# Pairing a minibinder with an exposed strand of the *Taenia asiatica* C2 domain-containing protein

The residue to watch at this site is a tyrosine at the end of a target strand. It offers a broad aromatic ring to pack against and a backbone that can pair with a neighbouring strand, and the starting binder uses both. The target is the C2 domain-containing protein from *Taenia asiatica*, and the binder is a 68-residue minibinder.

Nothing here was measured: the structures are models, and every effect on binding is a structure prediction model's own judgement of the interface.

Target sequence: MQPGPNPFRAPIILNVYIKYDERKQALDVLVRNLQNTPLNRKVRVNTKFLLPTCPQLMENKKLLKRFRSRERCSDGVVIVDARRTSKKRGPNPHFNEDFHFTPLIARDVKMGKLIFEIYEVKKKHKSFLGTIELCGSEIELKCDMAYSLYLHNPTAPRLRRRRHHRHRRRRHRRHHRTVSDL

Starting binder sequence: MIKAKIVKSRIAFNEDTKQYIIHFKDEKGEKYELRPKNKKEMRKIVDEALKAADKGEEYELPEEYLIK

The two are predicted to dock like this:
């Protein structure tokens, strides 16, 4: 991000490795790290793989039986799985967490999409920073690929307590009596 | 010269071939694929595109790297 008059935040960058293992029918997603997240804020990446409902999917009873769908989207998609990273502090949090989406044949991967949801976690609530989609047609299945996915214009400024909720308190108590041992 | 207002960016690196691939999408939904020769050229392209996007300006696509 450049200093200057730009009112927009630098894009958040999500770095992942993606490979497909045809023998295991597994799409492996390594969520490596984020860049340009809010300073000193805990963030998470929620990774979902979605498939459209279609005749080919409905004919693959083994795949349907193995889905961990928690919800059906009303727009005709099925959530194959959703995995969350640990929480890490910005601005360059490293997760290095592997997620395995299985079983998926190559056709299913190409018809589906990966969704990365990036959010800030505060105590008991979360603030959404944005979503990145990677369509299955954009995933290379025959090679190990590293992707840098850019989230332009992350949403919502950091939630901060308003000034009138802060009590002005006294200060200036630190007089130094320093014991420097060690 | 092709100019586009870039709203989405993605960089892929093929670990097998060591090749970089840049995908841009403009505000009209048009998609562009660029294949820079190395990391230095990839970084230059991406940084210039992001700088233009930050200013709300069109980015002039380097046609020598464009794939149809």
């Amino acid at each position: 991000m450049q200093p200057g008059p730009n009112p927009f935040r630098a894009p958040i960058i999500l770095n992942v490795y993606i490979k497909y293992d045809e023998r295991k029918q597994a799409l492996d997603v390594l969520v490596r790290n984020l860049q340009n997240t809010p300073l000193n804020r805990k963030v998470r990446v929620n990774t979902k793989f979605l498939l459209p409902t279609c005749p080919q999917l409905m004919e693959n009873k083994k795949l349907l039986k193995r889905f961990r769908s928690r919800e059906r989207c009303s727009d005709g998609v099925v959530i194959v799985d959703a995995r969350r990273t640990s929480k890490k502090r910005g601005p360059n949090p490293h997760f290095n967490e592997d997620f395995h989406f299985t079983p998926l044949i190559a056709r299913d991967v190409k018809m589906g999409k990966l969704i990365f949801e990036i959010y800030e976690v505060k105590k008991k609530h979360k603030s959404f920073l944005g979503t990145i989609e990677l369509c299955g047609s954009e995933i290379e299945l025959k090679c190990d690929m590293a992707y840098s996915l850019y989230l332009h214009n992350p949403t919502a400024p950091r939630l901060r307590r308003r000034r009138h909720h802060r009590h002005r308190r006294r200060r200036h108590r630190r007089h130094h009596r320093t014991v420097s041992d060690l | 010269m092709i100019k586009a207002k870039i709203v989405k960016s993605r960089i892929a690196f093929n670990e097998d071939t060591k090749q970089y691939i840049i995908h841009f999408k403009d505000e009209k939904g048009e998609k562009y694929e660029l294949r820079p020769k190395n990391k230095k050229e990839m970084r230059k392209i991406v940084d210039e595109a992001l700088k233009a996007a930050d200013k709300g300006e069109e980015y002039e696509l380097p046609e020598e790297y464009l794939i149809k």

That tyrosine is target Tyr150. The binder's first strand runs antiparallel to the target strand, with binder Ser9, Ile11, Phe13 and Glu15 forming backbone hydrogen bonds to target Tyr150, Ser148, Ala146 and Asp144. Between them, binder Arg10 forms a salt bridge with target Glu138, Ala12 packs against target Tyr147, and Asn14 sits against target Cys143 and Met145. A binder helix adds contacts, including Val46 and Leu50 against target Tyr150.

Each variant below is built on the best design so far, and a substitution is carried forward only if the prediction improves.

## K8Y and K51H

This variant makes two substitutions. Binder Lys8, at the start of the first strand, only grazes target His152. Binder Lys51, on the helix, has no lasting contact with the target.

In the presence of K8Y and K51H, binding to the target appears greatly diminished in the prediction, so the best design so far stays as it is. The model doesn't settle on a trustworthy arrangement, so there are no new contacts to read. Tyrosine is much bulkier than a residue at this edge may allow, but the pair is tested together and the blame can't be assigned.

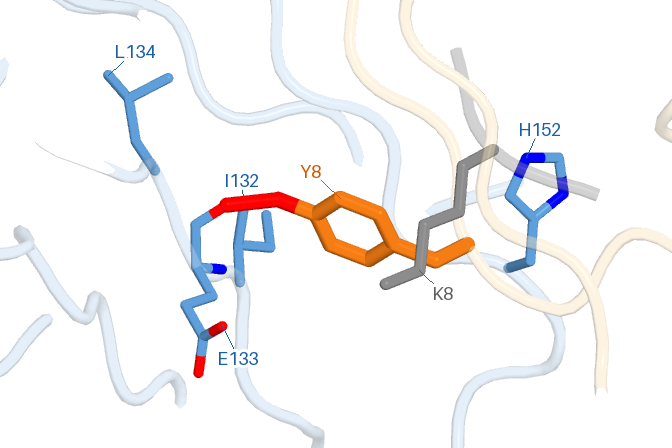
Close-up of K8Y near target Ile132, Glu133, Leu134 and His152, with the old side chain in gray, the new one in orange and the target's residues in blue. Throughout, dashed lines are the polar contacts of just the one model drawn; the discussion ignores those that don't recur across predictions.

## S9K and D54E

Binder Ser9 pairs with the backbone of target Tyr150, packs on its ring and hydrogen-bonds to target His152. Binder Asp54, on the helix, hydrogen-bonds to target Asn6.

In the S9K and D54E variant, the predicted interaction with the target is weakened, and neither substitution is kept. Lys9 still packs on target Tyr150, but the hydrogen bonds to Tyr150 and His152 are gone. Glu54 swaps Asn6 for packing on target Phe8. The lost hydrogen bonds probably matter, though the two changes can't be separated.

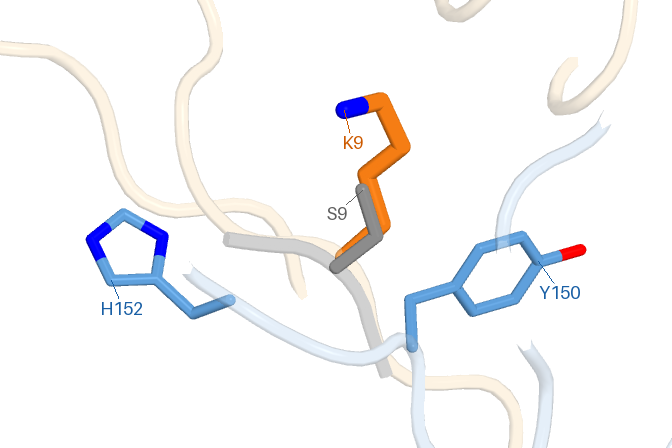
Close-up of S9K with target Tyr150 and His152.

## S9R and N14S

Binder Ser9 is changed again, this time alongside binder Asn14, which packs on target Cys143 and Met145 further along the strand.

Logged S9R and N14S. Predicted affinity for the target: much worsened. The best design so far is unchanged. No dependable pose emerges, so the contacts can't explain the drop. Arginine brings bulk and charge to position 9 while serine shortens the side chain at 14; either or both could be responsible.

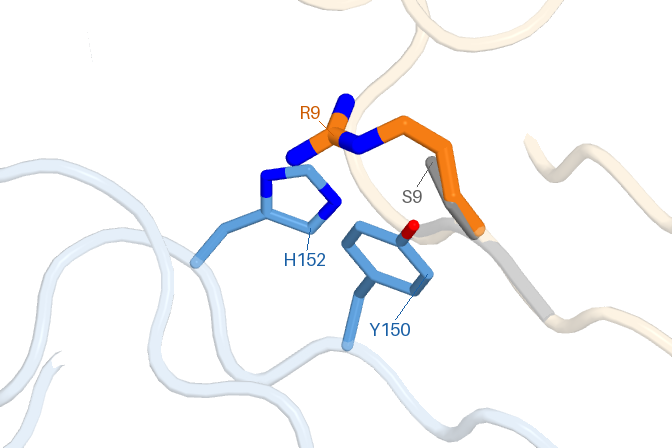
Close-up of S9R, with the variant laid onto the earlier design's pose, near target Tyr150 and His152.

## F13Y

Binder Phe13 lies mid-strand, where its backbone hydrogen-bonds to target Ala146. This substitution adds only a hydroxyl to the ring.

Mutation: F13Y | predicted binding call: weakened relative to the running best, which therefore stands. The backbone bond to Ala146 survives. What disappears is nearby: binder Ile11 no longer packs on target Ser148, nor binder Glu15 on target Asp144. A likely reason is that the added polar group suits this position less well than a plain ring.

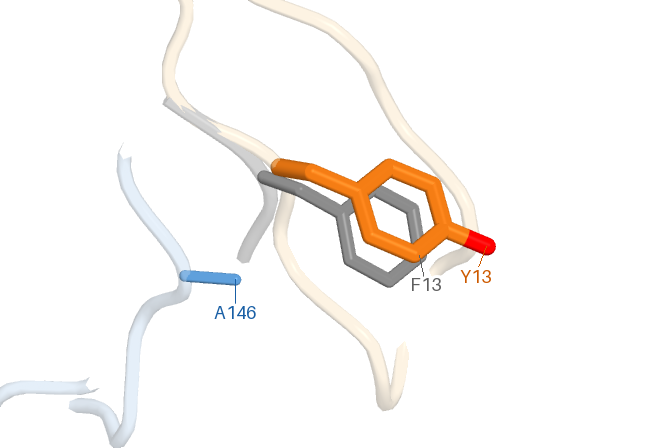
Close-up of F13Y with target Ala146.

## R10K

Binder Arg10 forms a salt bridge with target Glu138 and packs on target Leu134, Glu138 and Leu149. Lysine keeps the positive charge but has a different shape.

It seems that R10K, when placed in the running best, is strongly unfavorable to binding in the prediction, and arginine stays. The model has no reliable placement for the lysine version. Since the charge is the same, charge alone is probably not enough here; arginine's larger, flatter head group may be needed too.

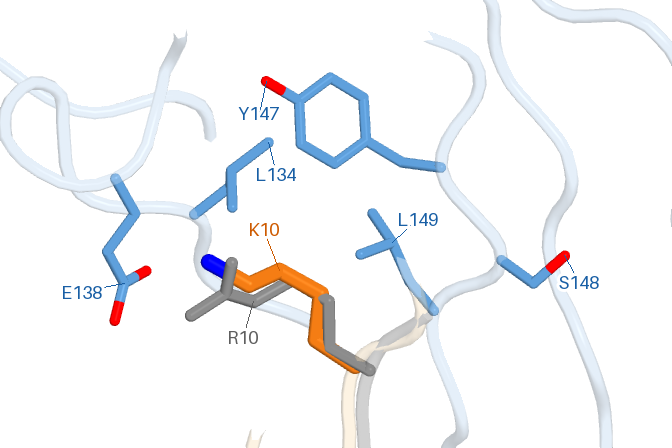
Close-up of R10K with target Leu134, Glu138, Tyr147, Ser148 and Leu149.

## N14M

Binder Asn14 packs on target Cys143 and Met145. Methionine is longer and loses the polar amide.

Flagging N14M: probably much looser than the running best, according to the model, so asparagine is retained. Once more there is no pose worth trusting. This variant has a single substitution, so the predicted loss belongs to position 14 itself. The missing amide is a plausible cause, though no contact shows it directly.

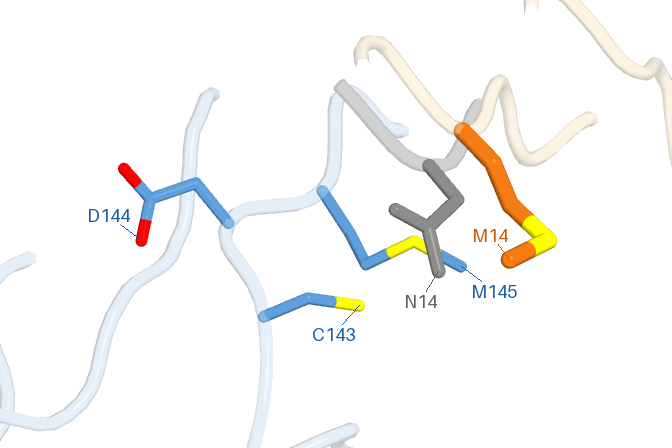
Close-up of N14M with target Cys143, Asp144 and Met145.

## K51R

Binder Lys51 returns, now alone. It sits on the helix without a steady contact to the target, and arginine preserves its positive charge.

In the presence of K51R, binding to the target appears unaffected in the prediction, and the best design so far keeps its lysine. Arg51 has no steady contact either. Swapping one positive side chain for another away from the interface would be expected to change little.

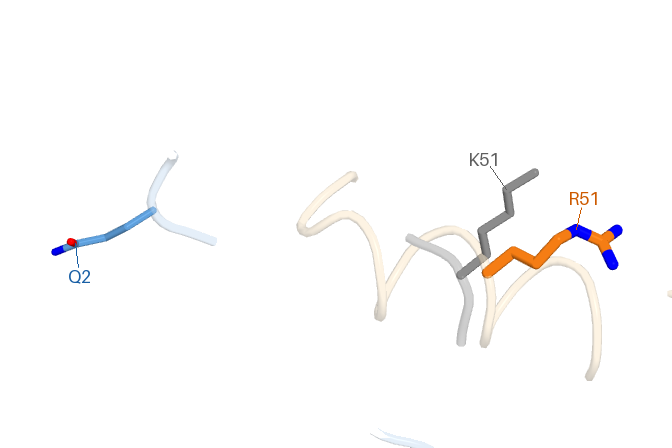
Close-up of K51R with target Gln2.

## D16N

Binder Asp16 sits in the loop after the first strand, with its negative charge close to that of target Asp144.

In the D16N variant, the predicted interaction with the target is strengthened, and Asn16 is carried forward. The new side chain hydrogen-bonds to the backbone of Asp144 and packs on target Cys143. The likely reason is simple: a repulsion between two acids is replaced by a neutral side chain that can hydrogen-bond.

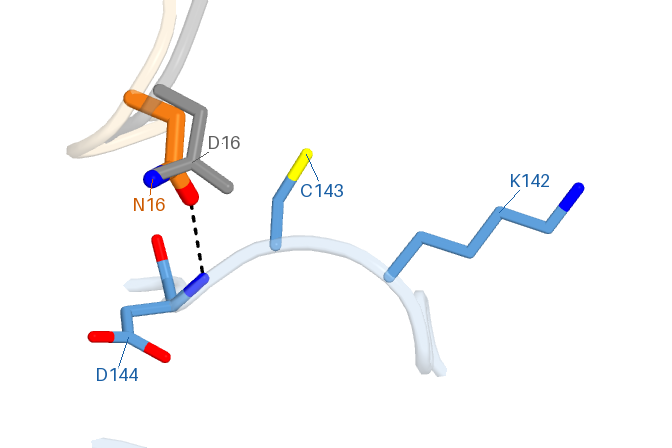
Close-up of D16N with target Lys142, Cys143 and Asp144.

## E27D

Binder Glu27 is in a loop and has no steady contact with the target. Aspartate is one carbon shorter and carries the same charge.

Logged E27D. Predicted affinity for the target: maintained. The substitution is not carried forward. Asp27 makes no contact of its own, although binder Leu50 on the helix now packs on target Pro11. With the charge unchanged and the residue away from the target, little effect is expected.

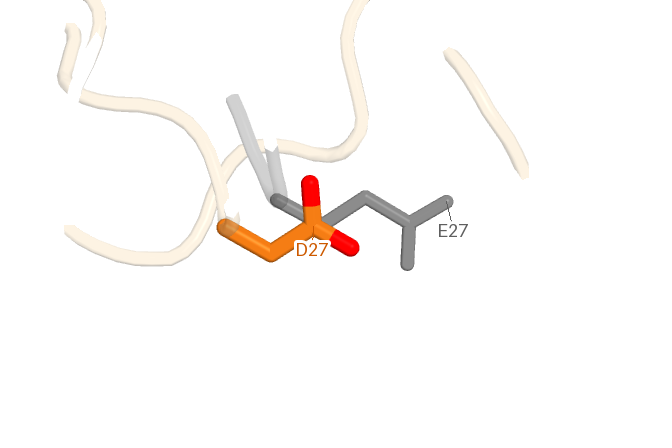
Close-up of E27D, where no target residue is close enough to be drawn.

## S9Q and I21T

In the current pose, binder Ser9 packs on target Tyr150 and His152 and hydrogen-bonds to both. Binder Ile21, on the second strand, just brushes target Met145.

Mutation: S9Q and I21T | predicted binding call: improved relative to the running best. Both are carried forward, together with Asn16. The pose shifts. Gln9 still packs on Tyr150 and His152, but the hydrogen bonds from position 9 are no longer seen, and Thr21 has no steady contact. Elsewhere, binder Phe13 gains packing on target Ala146 and binder Leu50 on target Pro11, while binder Arg10 loses packing on target Tyr147. These mixed changes don't clearly explain the gain, and neither substitution can claim it alone.

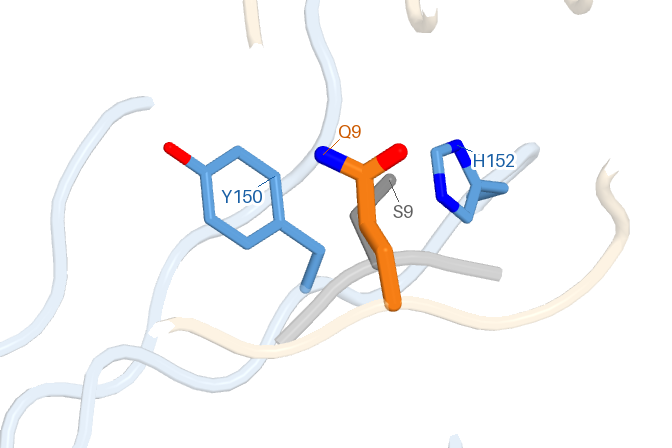
Close-up of S9Q with target Tyr150 and His152.

## F13M and N14K

Two neighbours on the first strand change at once. Binder Phe13 bonds through its backbone to target Ala146 and packs on it; binder Asn14 packs on target Cys143 and Met145.

It seems that F13M with N14K, when placed in the running best, is strongly unfavorable to binding in the prediction, and both original residues stay. The binder adopts a different pose. Met13 now pairs with, and packs on, target Asp144 instead of Ala146, and Lys14 has no steady contact. The pair appears to cost the strand its original alignment, but which substitution does so is unresolved.

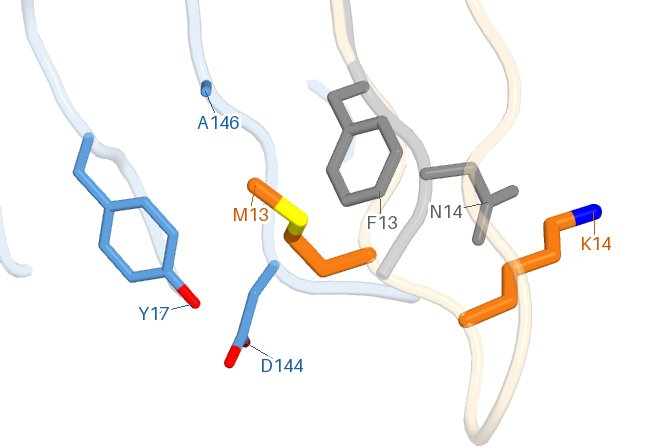
Close-up of F13M and N14K, with the old binder laid onto the new pose, near target Tyr17, Asp144 and Ala146.

## V46I and D54I

Both positions are on the helix. Binder Val46 packs on target Tyr150, and binder Asp54 packs on target Phe8.

Flagging V46I and D54I: probably indistinguishable from the running best, by the model's estimate, so neither is adopted. Ile46 keeps the packing on Tyr150, as expected from a slightly larger side chain of the same nonpolar kind. Ile54 only skims target Asn6 and Arg9. Binder Gln9 also gains a hydrogen bond to target His152, with no overall benefit predicted.

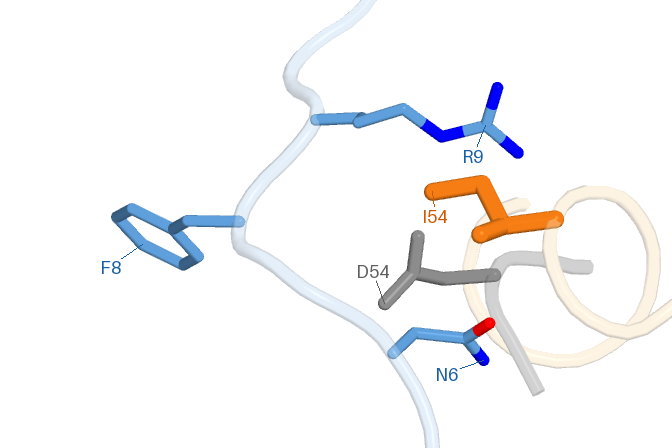
Close-up of D54I with target Asn6, Phe8 and Arg9.

## I11F and F13V

Here the larger side chain moves along the strand. Binder Ile11 pairs with target Ser148 and packs on Ser148 and Tyr150; binder Phe13 pairs with target Ala146 and packs on it.

In the presence of I11F and F13V, binding to the target appears greatly diminished in the prediction, and the best design so far is left alone. The model finds no convincing pose. Both new side chains are nonpolar, so size is the likelier problem: too much at 11, too little at 13, or both.

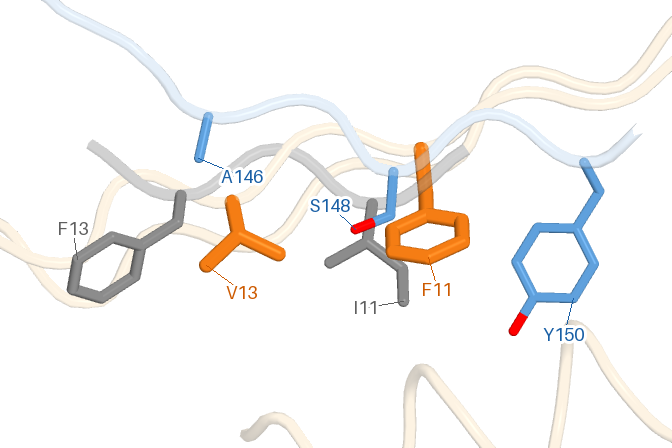
Close-up of I11F and F13V with target Ala146, Ser148 and Tyr150.

## A12Y and L50Y

Binder Ala12, on the first strand, packs on target Tyr147. Binder Leu50, on the helix, packs on target Pro11 and Tyr150.

In the A12Y and L50Y variant, the predicted interaction with the target is severely weakened, and neither tyrosine is kept. No credible arrangement comes out of the model. Tyrosine is far larger than alanine, which may be hard to fit at position 12, but L50Y could equally contribute.

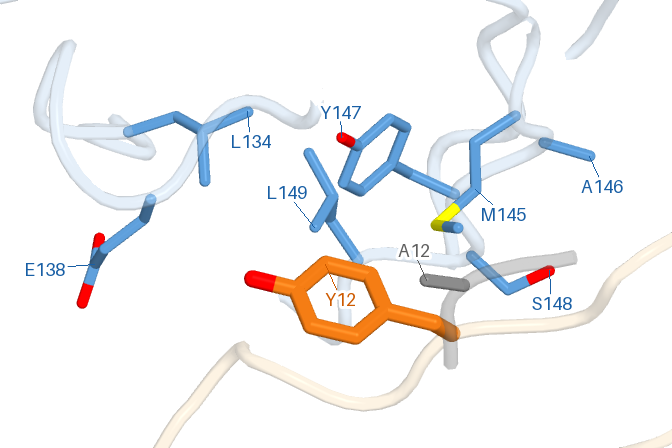
Close-up of A12Y with target Leu134, Glu138, Met145, Ala146, Tyr147, Ser148 and Leu149.

## N14Y

Binder Asn14, still packed on target Cys143 and Met145, is replaced on its own by a large aromatic residue.

Logged N14Y. Predicted affinity for the target: much worsened. Asparagine stays. The model again can't place the binder with confidence, so there is no contact-level explanation. The extra bulk is one plausible reason, along with the loss of the amide.

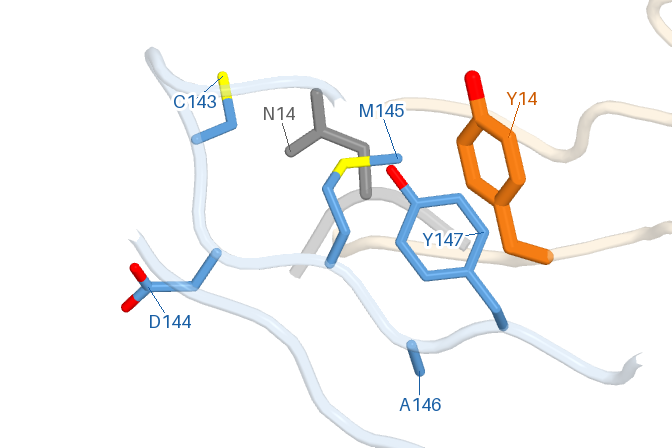
Close-up of N14Y, with the variant laid onto the earlier design's pose, near target Cys143, Asp144, Met145, Ala146 and Tyr147.

## H23Y and E27D

Binder His23, on the second strand, and binder Glu27, in the loop, both lack steady contacts with the target. E27D has already been seen alone, in an earlier background.

Mutation: H23Y and E27D | predicted binding call: improved relative to the running best. Both are carried forward. Neither new residue touches the target, and binder Leu50 even loses its packing on target Pro11, so the contacts don't account for the gain. E27D alone made no predicted difference, which hints that H23Y matters more, but the background has changed since then.

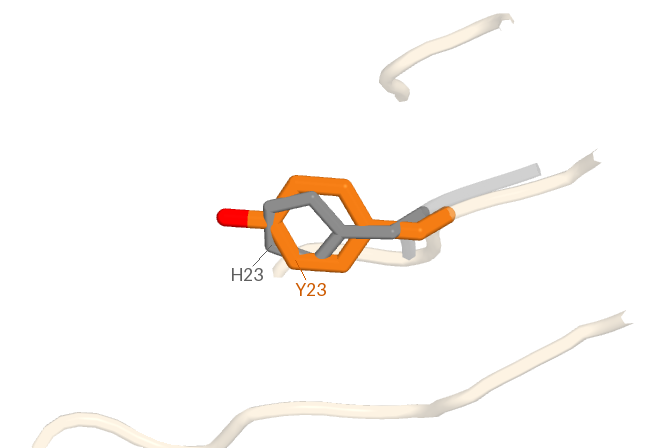
Close-up of H23Y, where no target residue is close enough to be drawn.

## K8L

Binder Lys8 still only grazes target His152. Leucine removes the charge and offers a compact nonpolar side chain.

It seems that K8L, when placed in the running best, is strongly favorable to binding in the prediction, and it is carried forward. Leu8 packs on target Tyr150, and its backbone hydrogen-bonds to His152. The pose shifts: binder Val7 now packs on His152, Gln9 regains the backbone bond to Tyr150 in place of its packing there and on His152, and Ile11 trades Ser148 packing for target Leu182. A nonpolar side chain probably suits Tyr150's ring better than a charged one.

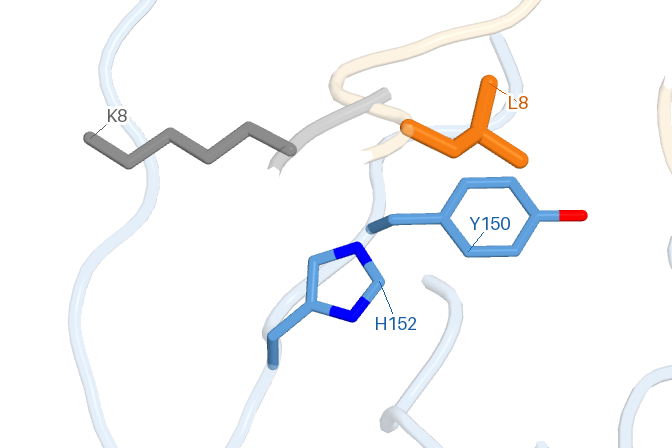
Close-up of K8L, with the old binder laid onto the new pose, near target Tyr150 and His152.

## E15L

Binder Glu15, at the end of the first strand, packs on target Tyr17 and Asp144, and its backbone pairs with Asp144.

Flagging E15L: probably indistinguishable from the running best, on the model's reckoning, so glutamate stays. Leu15 keeps all of those contacts and adds packing on target Met145, while binder Met42 loses its packing on target Leu182. The backbone bond, which both versions keep, may matter more here than the side chain.

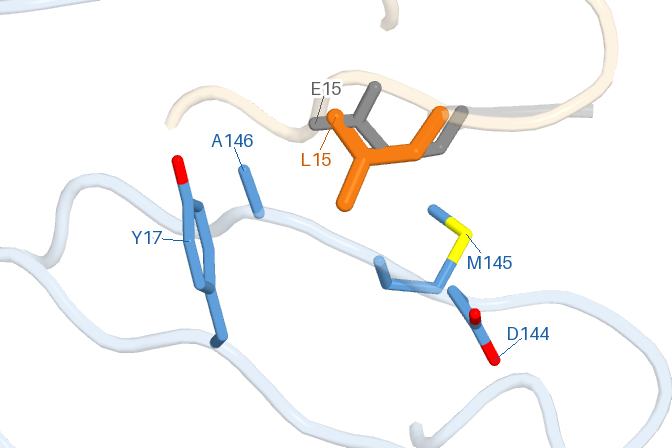
Close-up of E15L with target Tyr17, Asp144, Met145 and Ala146.

## The resulting design

The best design overall is the K8L variant, which combines K8L, S9Q, D16N, I21T, H23Y and E27D. Its predicted binding is much stronger than the starting design's, and the model is confident in its interface.

Final binder sequence: MIKAKIVLQRIAFNENTKQYTIYFKDDKGEKYELRPKNKKEMRKIVDEALKAADKGEEYELPEEYLIK

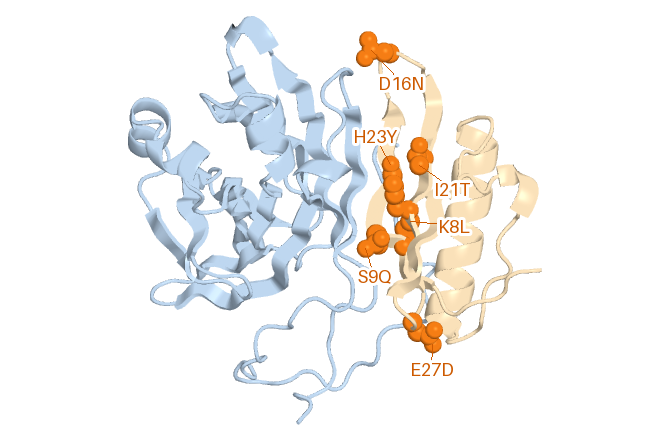
The whole final complex, with the target in pale blue, the binder in pale orange and the side chains that differ from the start as orange spheres.

## What this target wants from a binder

The predictions favor a binder strand that pairs with target residues 144 to 150, with most of the interface carried by binder positions 7 to 16.

At position 8, they favor a compact nonpolar side chain. Leucine brings the largest predicted gain, while tyrosine does badly, though only alongside K51H. At position 9, uncharged glutamine appears in an improved pair, while lysine and arginine appear in weakened ones. That suggests avoiding positive charge beside target His152, but no variant isolates the position.

Position 10 calls for arginine, to meet target Glu138; lysine is not a substitute. Position 13 favors phenylalanine: a single hydroxyl is predicted to hurt, and the methionine and valine versions fare worse still, each with a second change. Keeping isoleucine at 11 and a small residue at 12 looks prudent, although both were tested only in pairs.

Position 14 is the least forgiving. Methionine and tyrosine each fail alone in the predictions, and serine and lysine fail in company, so asparagine should stay. At 16, a neutral side chain that can hydrogen-bond is favored over an acid facing target Asp144. Position 15 tolerates either glutamate or leucine.

Away from the strand, K51R and E27D are predicted to be neutral on their own. The gains that came with I21T and H23Y are not explained by contacts, so they are better treated as leads to test singly than as rules.